Interviewer: The target is YLR179C, an uncharacterized protein from Saccharomyces cerevisiae, and the binder is an antibody Fv.

Target sequence: MSSAIVAKLNKEDIIKDTVKDLAFEILGELSVSYVDSDDIKLGNPMPMEATQAAPTIKFTPFDKSQLSAEDKLALLMTDPDAPSRTEHKWSEVCHYIITDIPVEYGPGGDIAISGKGVVRNNYIGPGPPKNSGYHRYVFFLCKQPKGADSSTFTKVENIISWGYGTPGAGAYDYIKENNLQLVGANYYMVENTTVDFNYDM

Starting design: VH: QVQLVQSGAEVKKPGSSVKVSCKASGYTFTSYDMHWVRQAPGQGLEWIGAINPNSGNTAYNQKFKGRATITADKSTSTAYMELSSLRSEDTAVYYCAKDRWGYSYGFDYWGQGTLVTVSS VL: QIQLTQSPSSLSASVGDRVTITCSASSSVSYMYWYQQKPGKAPKAWIYYTSNLASGVPSRFSGSGSGTDYTLTISSLQPEDFATYYCQQYHSYPLTFGGGTKVEIK

In silico complex, binder last:
């Protein structure tokens, strides 16, 4: 299960571009869904309009014994492709940060991610520049260090380069700096295909 | 860094036209819509319209239909707003504003404003 | 078109006060945007996507809301915060602004 997910993330350069040399193990399936849309399936294209409200996010562990009731989870969402896949002067753009998500199972054996924990950075829907091609919108679920004081986690006060001031900085730097453990990932692609203006509008 | 520099103040008679320019720098001009907003003295903000600088396509507030013309010159990274058949009610500061990230992120940068005074 | 009603239209407050400005939309919008304007100056981006602070905006500012009801809050008013604040919707064209809330020193 986890090796198939990792293989797909590698094939699409998610590992190379955003995870880099972090040690990690995918411990479950990170589900992302939007109203009136199909669930995200590792790299599918999404209409920009369908992604503007915050999604429902759930995590289903492959093996519940790898998460304890004392664990806290963090969700990160990032765009490594700003302003485009080939130019990264504004990369990465921070789209969502939730911390202190409790490990609490619903009837289906999943953990509710969205609507739980503490929102550190509010959801910002995909809004890639016109004519910039597809952008990857990557979700990472992490386990927080046991006993960590999340009030000391890095504050992301500027979404461009996650506020680190260095083009290309983002989720990797946040995960590493705050000693987070990557345990889930998903992504989709969005391009700006909004119908252009016309004069008689 | 990002700058929007507008043309200078204008004094116009009723019935005439005015054309305000907005020169952009510090970003890829064609990748973001440019908006025009006005503010009459002591009043609030009113959206006039917008242009996609790459295609030249426009959208207008219906209030200004037939009087406002928004254009862009890609080669000089300059947007223009022309308002015809001027009335005293058109006395206002006219602003250009850049779209933040290409889709409904709001405006991140504003020009300094151009005062247009319409009086006899 | 979507009409935005800001309340109050003006207020007087002292340095250190908690200030709340509301913006009510005539129909549901996905997000609210806020601009600060000082006399004789262009508006500045202040809050985007309801709750995200623009670059350089102090953390005493916050935004919240959903649907038709949105707020801008200043937790401890400072002398430099005396300005007019405008809300804006970017849900549908024509884009519209609230009438503004002028924050004055008491």
């Amino acid at each position: 299960m986890s090796s198939a997910i990792v293989a797909k993330l590698n094939k699409e350069d998610i590992i190379k571009d955003t995870v880099k040399d972090l040690a990690f193990e995918i411990l479950g399936e990170l589900s992302v869904s939007y109203v009136d849309s199909d669930d995200i399936k590792l790299g599918n294209p999404m209409p920009m309009e369908a992604t503007q409200a915050a999604p429902t996010i759930k995590f289903t562990p492959f093996d519940k014994s790898q998460l304890s009731a004392e664990d806290k989870l963090a969700l990160l969402m990032t765009d490594p492709d700003a302003p485009s896949r080939t130019e990264h002067k504004w990369s990465e753009v921070c789209h969502y940060i939730i911390t202190d998500i409790p490990v609490e199972y619903g009837p289906g054996g999943d953990i509710a991610i969205s609507g739980k924990g503490v929102v550190r950075n509010n959801y910002i829907g995909p809004g890639p520049p016109k004519n910039s091609g597809y952008h990857r919108y990557v979700f990472f679920l992490c386990k927080q260090p046991k006993g960590a004081d999340s009030s000391t986690f890095t504050k992301v006060e500027n979404i461009i380069s996650w506020g680190y001031g260095t083009p290309g900085a983002g989720a990797y730097d946040y995960i590493k700096e705050n000693n987070l453990q990557l345990v889930g990932a998903n992504y989709y692609m969005v391009e700006n295909t909004t119908v252009d203006f016309n004069y008689d509008m | 860094q990002v700058q929007l520099v507008q043309s200078g103040a204008e004094v116009k008679k009723p019935g005439s036209s005015v054309k305000v320019s907005c020169k952009a720098s510090g970003y890829t001009f064609t990748s973001y819509d440019m908006h025009w907003v006005r503010q009459a003295p002591g009043q609030g903000l009113e959206w006039i319209g917008a242009i996609n600088p790459n295609s030249g396509n426009t959208a207008y507030n219906q209030k200004f239909k037939g009087r406002a013309t928004i254009t862009a010159d890609k080669s000089t990274s300059t947007a223009y707003m022309e308002l015809s058949s001027l009335r005293s009610e058109d006395t206002a500061v006219y602003y250009c504003a850049k779209d933040r990230w290409g889709y409904s992120y709001g405006f991140d940068y504003w020009g300094q404003g151009t005062l247009v005074t319409v009086s006899s | 078109q979507i009409q935005l009603t800001q309340s109050p239209s003006s207020l007087s407050a002292s340095v250190g006060d908690r200030v709340t400005i509301t913006c009510s939309a005539s129909s549901s919008v996905s997000y609210m945007y806020w601009y600060q304007q000082k006399p004789g100056k262009a508006p500045k981006a202040w809050i985007y996507y309801t709750s995200n602070l623009a670059s350089g905006v102090p953390s005493r500012f916050s935004g919240s809301g959903s649907g038709t009801d949105y707020t801008l809050t200043i937790s401890s008013l400072q002398p430099e915060d005396f300005a007019t604040y405008y809300c804006q919707q970017y849900h549908s064209y024509p884009l519209t602004f609230g009438g503004g809330t002028k924050v004055e020193i008491k």

Which site are we discussing?

Designer: A surface made mostly of loops, including N122 to N131, E157 to I160 and the tail from N192 onward. All structures and outcomes here are computed, with each change's effect inferred from a predicted interface rather than measured. H: and L: mark the binder's heavy and light chains, each numbered sequentially, and target residues have no prefix.

Interviewer: In what direction, if any, would H:R100->Y move binding?

Designer: This CDR-H3 arginine has no assignable partners, because the starting design has no reliable placement. Predicted binding stays put, just as poor. The mutant finds no definite pose either, so the start remains the working design.

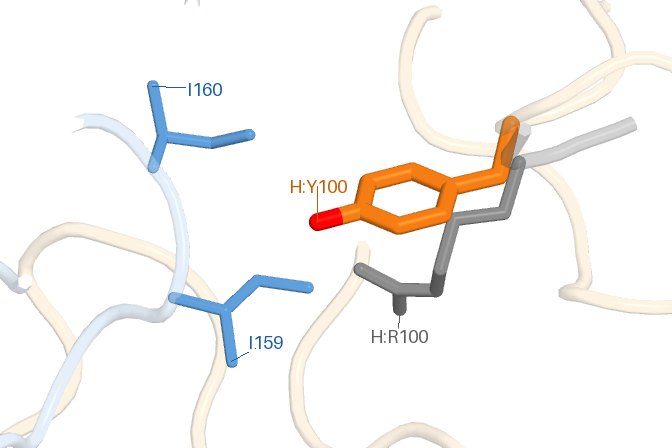
H:R100->Y, with the old side chain gray, the new one orange, and target residues I159 and I160 blue. Each close-up shows one of several predicted models, with close polar atoms joined by dashes; only those that persist from model to model count as bonds in the text.

Interviewer: Is H:R100->L with H:W101->Y and H:Y103->W a downgrade?

Designer: None of these CDR-H3 residues has a dependable contact to begin with. The prediction is essentially a lateral move. The binder is still unplaced, and nothing is kept.

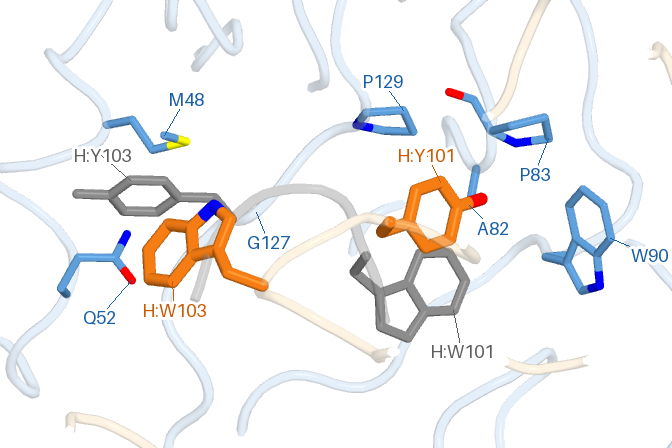
H:W101->Y and H:Y103->W, with target residues including M48, A82, W90 and P129.

Interviewer: Would H:R100->L with L:L95->W, in CDR-L3, raise or lower binding?

Designer: Again the old residues have no known partners. The pair most likely raises predicted binding, and it becomes the working design. A pose emerges, yet neither new side chain holds a steady contact with the target, so contacts don't explain the gain. An effect on loop shape is possible, and neither substitution can take sole credit.

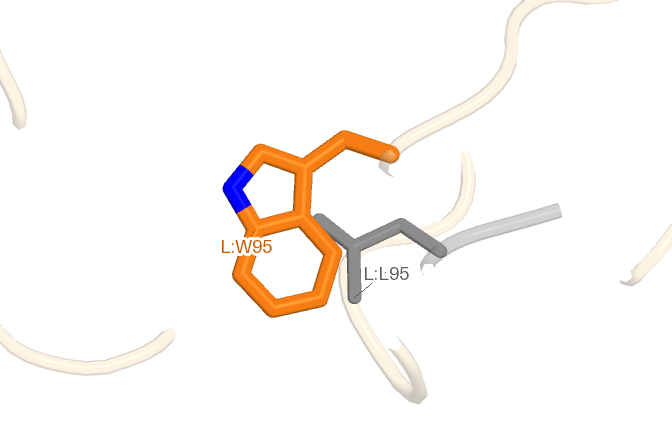
L:L95->W, with no target residue near enough to draw.

Interviewer: Are H:L100->F, H:W101->Y and L:W95->L together likely to hurt the interaction?

Designer: Of these, only H:W101 consistently meets the target, lying against A82, V93, P129 and I160. Yes, they probably hurt in the prediction, though with some doubt. The placement becomes uncertain. Tyrosine may cover that nonpolar patch less well than tryptophan, but the other substitutions could matter too. The working design stands.

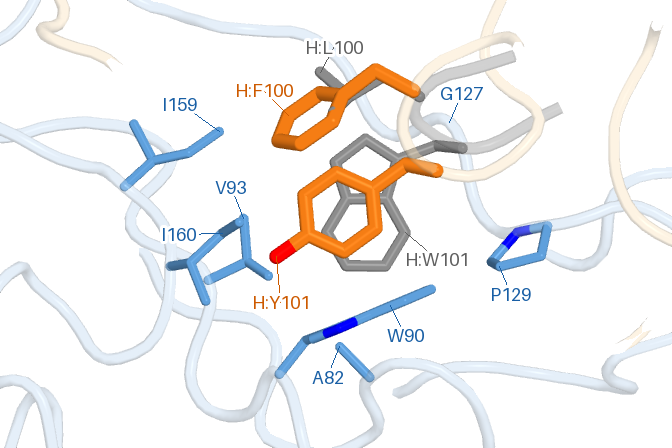
H:W101->Y and H:L100->F, with target residues including A82, V93, P129 and I160.

Interviewer: Would you expect H:N54->Y, in CDR-H2, to help the binder engage?

Designer: The asparagine only grazes N131. Yes, the substitution is predicted to help, and it is carried forward. The tyrosine rests against N131, while H:N52 gains packing with F197 and H:S55 with V195. In this particular design, the broader side chain may help settle the loop against the target's tail.

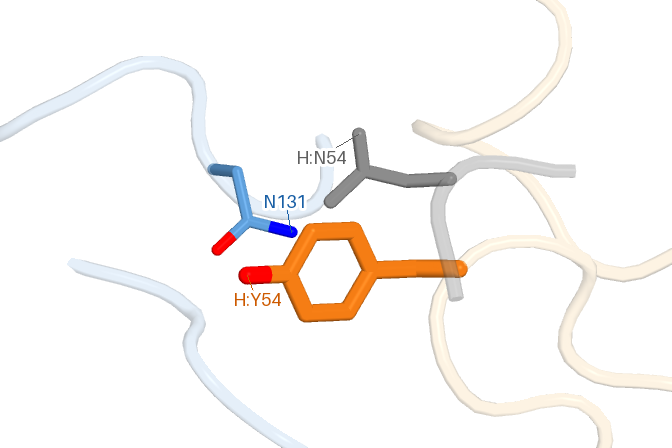
H:N54->Y, with target residue N131.

Interviewer: Which way would H:Y32->F, H:I51->L, H:N57->F and L:N52->T move binding?

Designer: H:Y32, in CDR-H1, lies against W90 and P129. In CDR-H2, H:I51 brushes F197, and H:N57 hydrogen-bonds to D196 and the V195 backbone. L:N52, in CDR-L2, leans on I159. Predicted binding moves sharply downward, and the set is dropped. No trustworthy pose remains. Phenylalanine cannot make the side-chain hydrogen bonds of H:N57, a plausible cause that this mutant doesn't isolate.

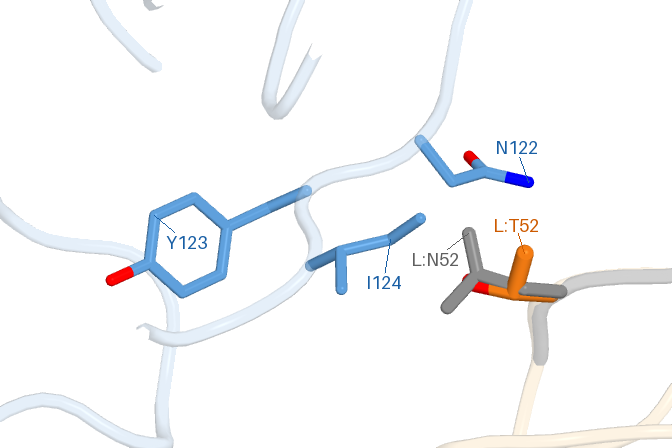
L:N52->T, with the old binder laid onto the new pose beside target residues N122, Y123 and I124.

Interviewer: Should H:N52->S with H:N57->K and L:W95->L count as a downgrade?

Designer: H:N52 sits against K130 and F197 and hydrogen-bonds to the backbone of T194 and V195. H:N57 bonds to V195 and D196, and L:W95 just reaches N198. Yes, it is a large predicted downgrade, and is discarded. The serine hydrogen-bonds to K130 and the lysine forms a salt bridge with D196. Elsewhere, H:W101 trades I159 for P129, and H:Y105 picks up I124 and G125. The asparagines' bonds to the tail backbone are gone, however, and the new contacts apparently cannot compensate.

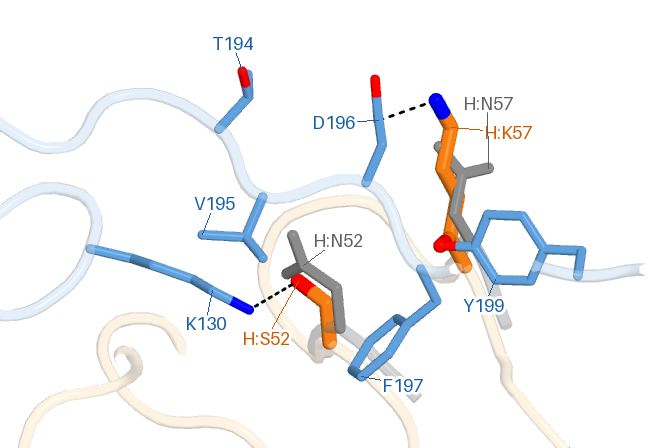
H:N52->S and H:N57->K, with target residues including K130, T194, V195 and D196.

Interviewer: Would H:A50->W, H:Y105->Q and L:Y93->I raise or lower binding?

Designer: H:A50 nestles against F197 and L:Y93 against Y199, while H:Y105 has no regular partner. They are expected to lower it, so none is kept. The binder adopts a different pose near the target's N-terminus, with tryptophan on A7, K8 and K11, glutamine at S2 and A4, and isoleucine on A7. Tryptophan may leave F197 too little room, although the other substitutions could contribute.

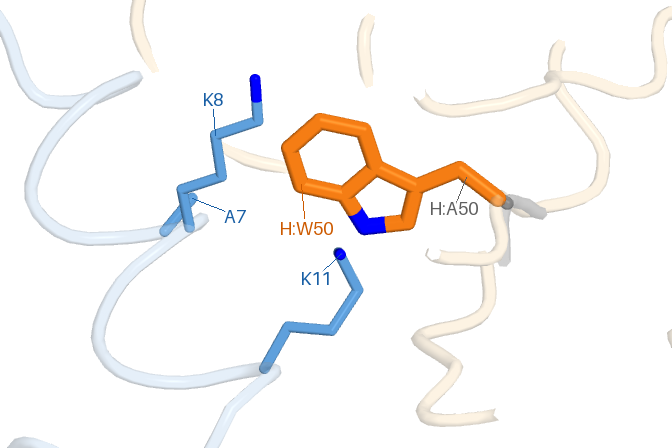
H:A50->W, with the old binder laid onto the new pose beside target residues A7, K8 and K11.

Interviewer: Is the combination of H:Y54->N, L:Y31->W, L:T50->A and L:W95->L likely to hurt?

Designer: H:Y54 rests on N131, and L:Y31, in CDR-L1, hydrogen-bonds to the Y123 backbone. L:T50 has no lasting contact, and L:W95 skims N198. No, it is predicted to help slightly, and this becomes the working design. The restored H:N54 grazes N131, L:W31 lightly meets N122 and Y123, and neither L:A50 nor L:L95 has a steady partner.

Those contacts hardly explain a gain, but CDR-H3 also changes. H:W101 exchanges I159 for A82, and H:Y105 lies on G127 and bonds to the P126 backbone. The benefit may come indirectly from how that loop sits.

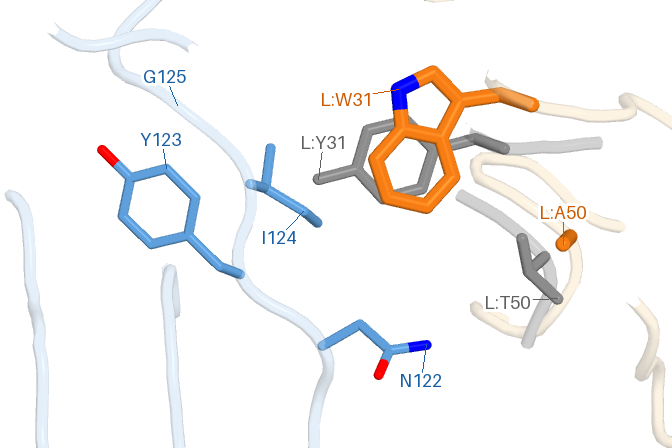
L:Y31->W and L:T50->A, with target residues N122, Y123, I124 and G125.

Interviewer: Would you expect H:D33->Y, L:W31->Y and L:S92->R to help?

Designer: H:D33, in CDR-H1, forms a salt bridge with K130 and touches F197. L:W31 brushes N122 and Y123, and L:S92 has no consistent contact. No, they should greatly hinder modelled engagement, and are left behind. The pose changes, with H:Y33 bonding to the backbone of N198, Y199 and M201, L:Y31 meeting Q52 and F197, and L:R92 grazing N198. Losing the charge pair with K130 may remove an anchor.

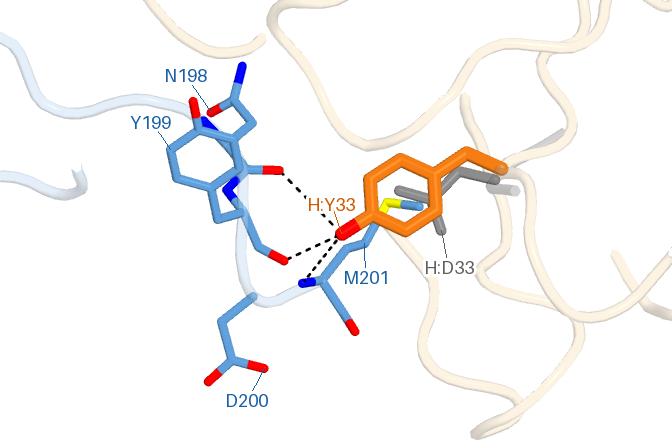
H:D33->Y, with the old binder laid onto the new pose beside target residues N198 to M201.

Interviewer: In what direction would H:S104->G, L:W31->Y and L:A50->T move binding?

Designer: H:S104 only just reaches M201, L:W31 skims N122 and Y123, and L:A50 has no stable partner. The prediction goes steeply downward, so the working design stays. The mutant has no reliable placement, which such faint contacts don't explain. Glycine might loosen CDR-H3, and the light-chain reversions might add to the loss.

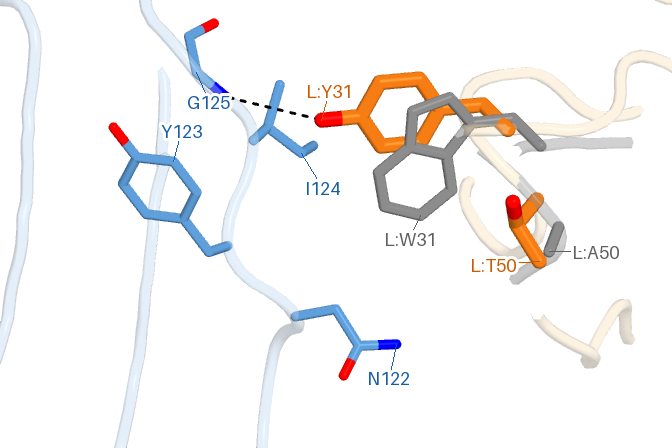
L:W31->Y and L:A50->T, with target residues N122 to G125.

Interviewer: Is H:D33->Y with H:K65->Q and L:S92->R a downgrade?

Designer: H:D33 pairs with K130 and touches F197, whereas L:S92 and the framework residue H:K65 make no sustained contact. Yes, it is a severe predicted downgrade, and isn't kept. No convincing pose survives. The lost salt bridge is again a suspect, but both mutants lacking it also carry L:S92->R, so the effects can't be separated.

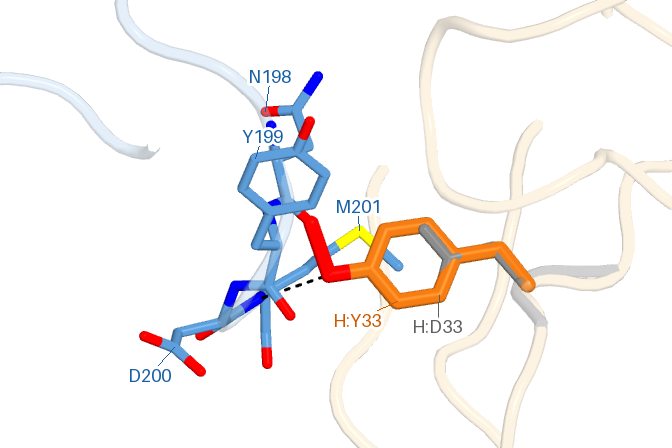
H:D33->Y, with the old binder overlaid on the new pose beside target residues N198, Y199, D200 and M201.

Interviewer: Would H:W101->F, L:W31->Y and L:A50->T raise or lower binding?

Designer: H:W101 covers A82, V93 and I160, L:W31 brushes N122 and Y123, and L:A50 has no regular contact. They probably lower predicted binding, though that is uncertain, and the working design is unchanged. Phenylalanine meets V93, I159 and I160 but not A82. L:Y31 regains its bond to the Y123 backbone, and L:T50 finds no steady partner. The smaller ring may fill the patch less well, or the reversions may be responsible. Since a pose survives those reversions here, H:S104->G looks more suspect in the earlier mutant.

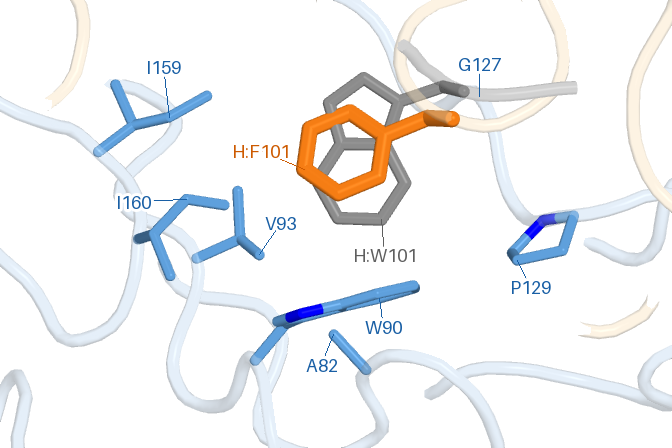
H:W101->F, with target residues including A82, V93, I159 and I160.

Interviewer: Are H:L100->F, H:W101->Y and L:L53->R likely to hurt?

Designer: H:L100 has no persistent contact, and H:W101 occupies its nonpolar patch. L:L53, in CDR-L2, lies against E157, and their backbones share a hydrogen bond. Yes, they are predicted to hurt badly, and are dropped. The pose becomes unreliable, as it does in the other mutant with these heavy-chain substitutions. That pair is therefore a likely cause, though the arginine may contribute despite the nearby negative charge of E157.

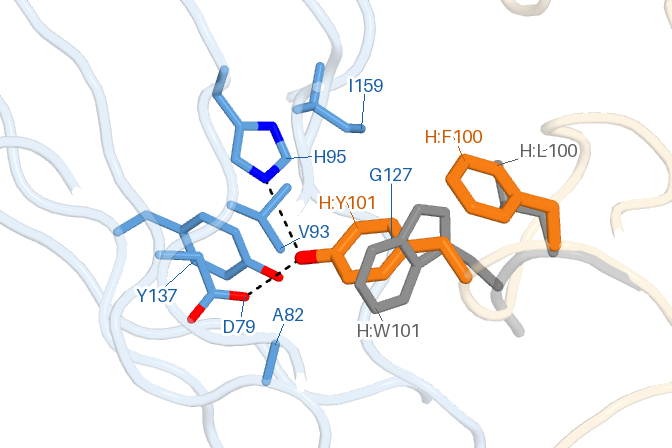
H:W101->Y and H:L100->F, with target residues including A82, V93, H95 and I159.

Interviewer: Which design comes out best overall?

Designer: The one that differs from the start by H:R100->L, L:Y31->W and L:T50->A: VH: QVQLVQSGAEVKKPGSSVKVSCKASGYTFTSYDMHWVRQAPGQGLEWIGAINPNSGNTAYNQKFKGRATITADKSTSTAYMELSSLRSEDTAVYYCAKDLWGYSYGFDYWGQGTLVTVSS VL: QIQLTQSPSSLSASVGDRVTITCSASSSVSWMYWYQQKPGKAPKAWIYYASNLASGVPSRFSGSGSGTDYTLTISSLQPEDFATYYCQQYHSYPLTFGGGTKVEIK

Its predicted binding is far better than the start's, with moderate confidence in the modelled interface.

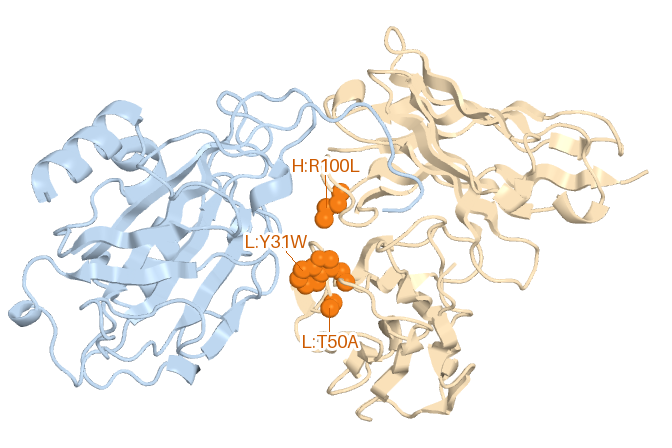
The final complex, with the target pale blue, the binder pale orange, and side chains that differ from the start as orange spheres.

Interviewer: What does this target want from a binder?

Designer: The predictions favor a grip on K130 and the tail. That means an acidic H:D33 for K130, asparagines at H:N52 and H:N57 for the tail's backbone, and a small H:A50 beside F197. They also favor aromatic rings, with H:W101 over A82, V93 and I160, H:Y32 on W90 and P129, H:Y105 on G127, and L:Y93 along F197 to Y199. CDR-L2 adds contacts from E157 to I159.

Leucine at H:100 is present in every improved design despite having no steady contact, so positions that may shape the loops deserve attention too. The predictions disfavor mutants that put bulky rings at H:33, H:50 or H:57, shrink H:W101, place glycine at H:104, or trade the tail's backbone bonds for a new salt bridge. Most of these substitutions come in combinations, so each single-position preference remains an inference.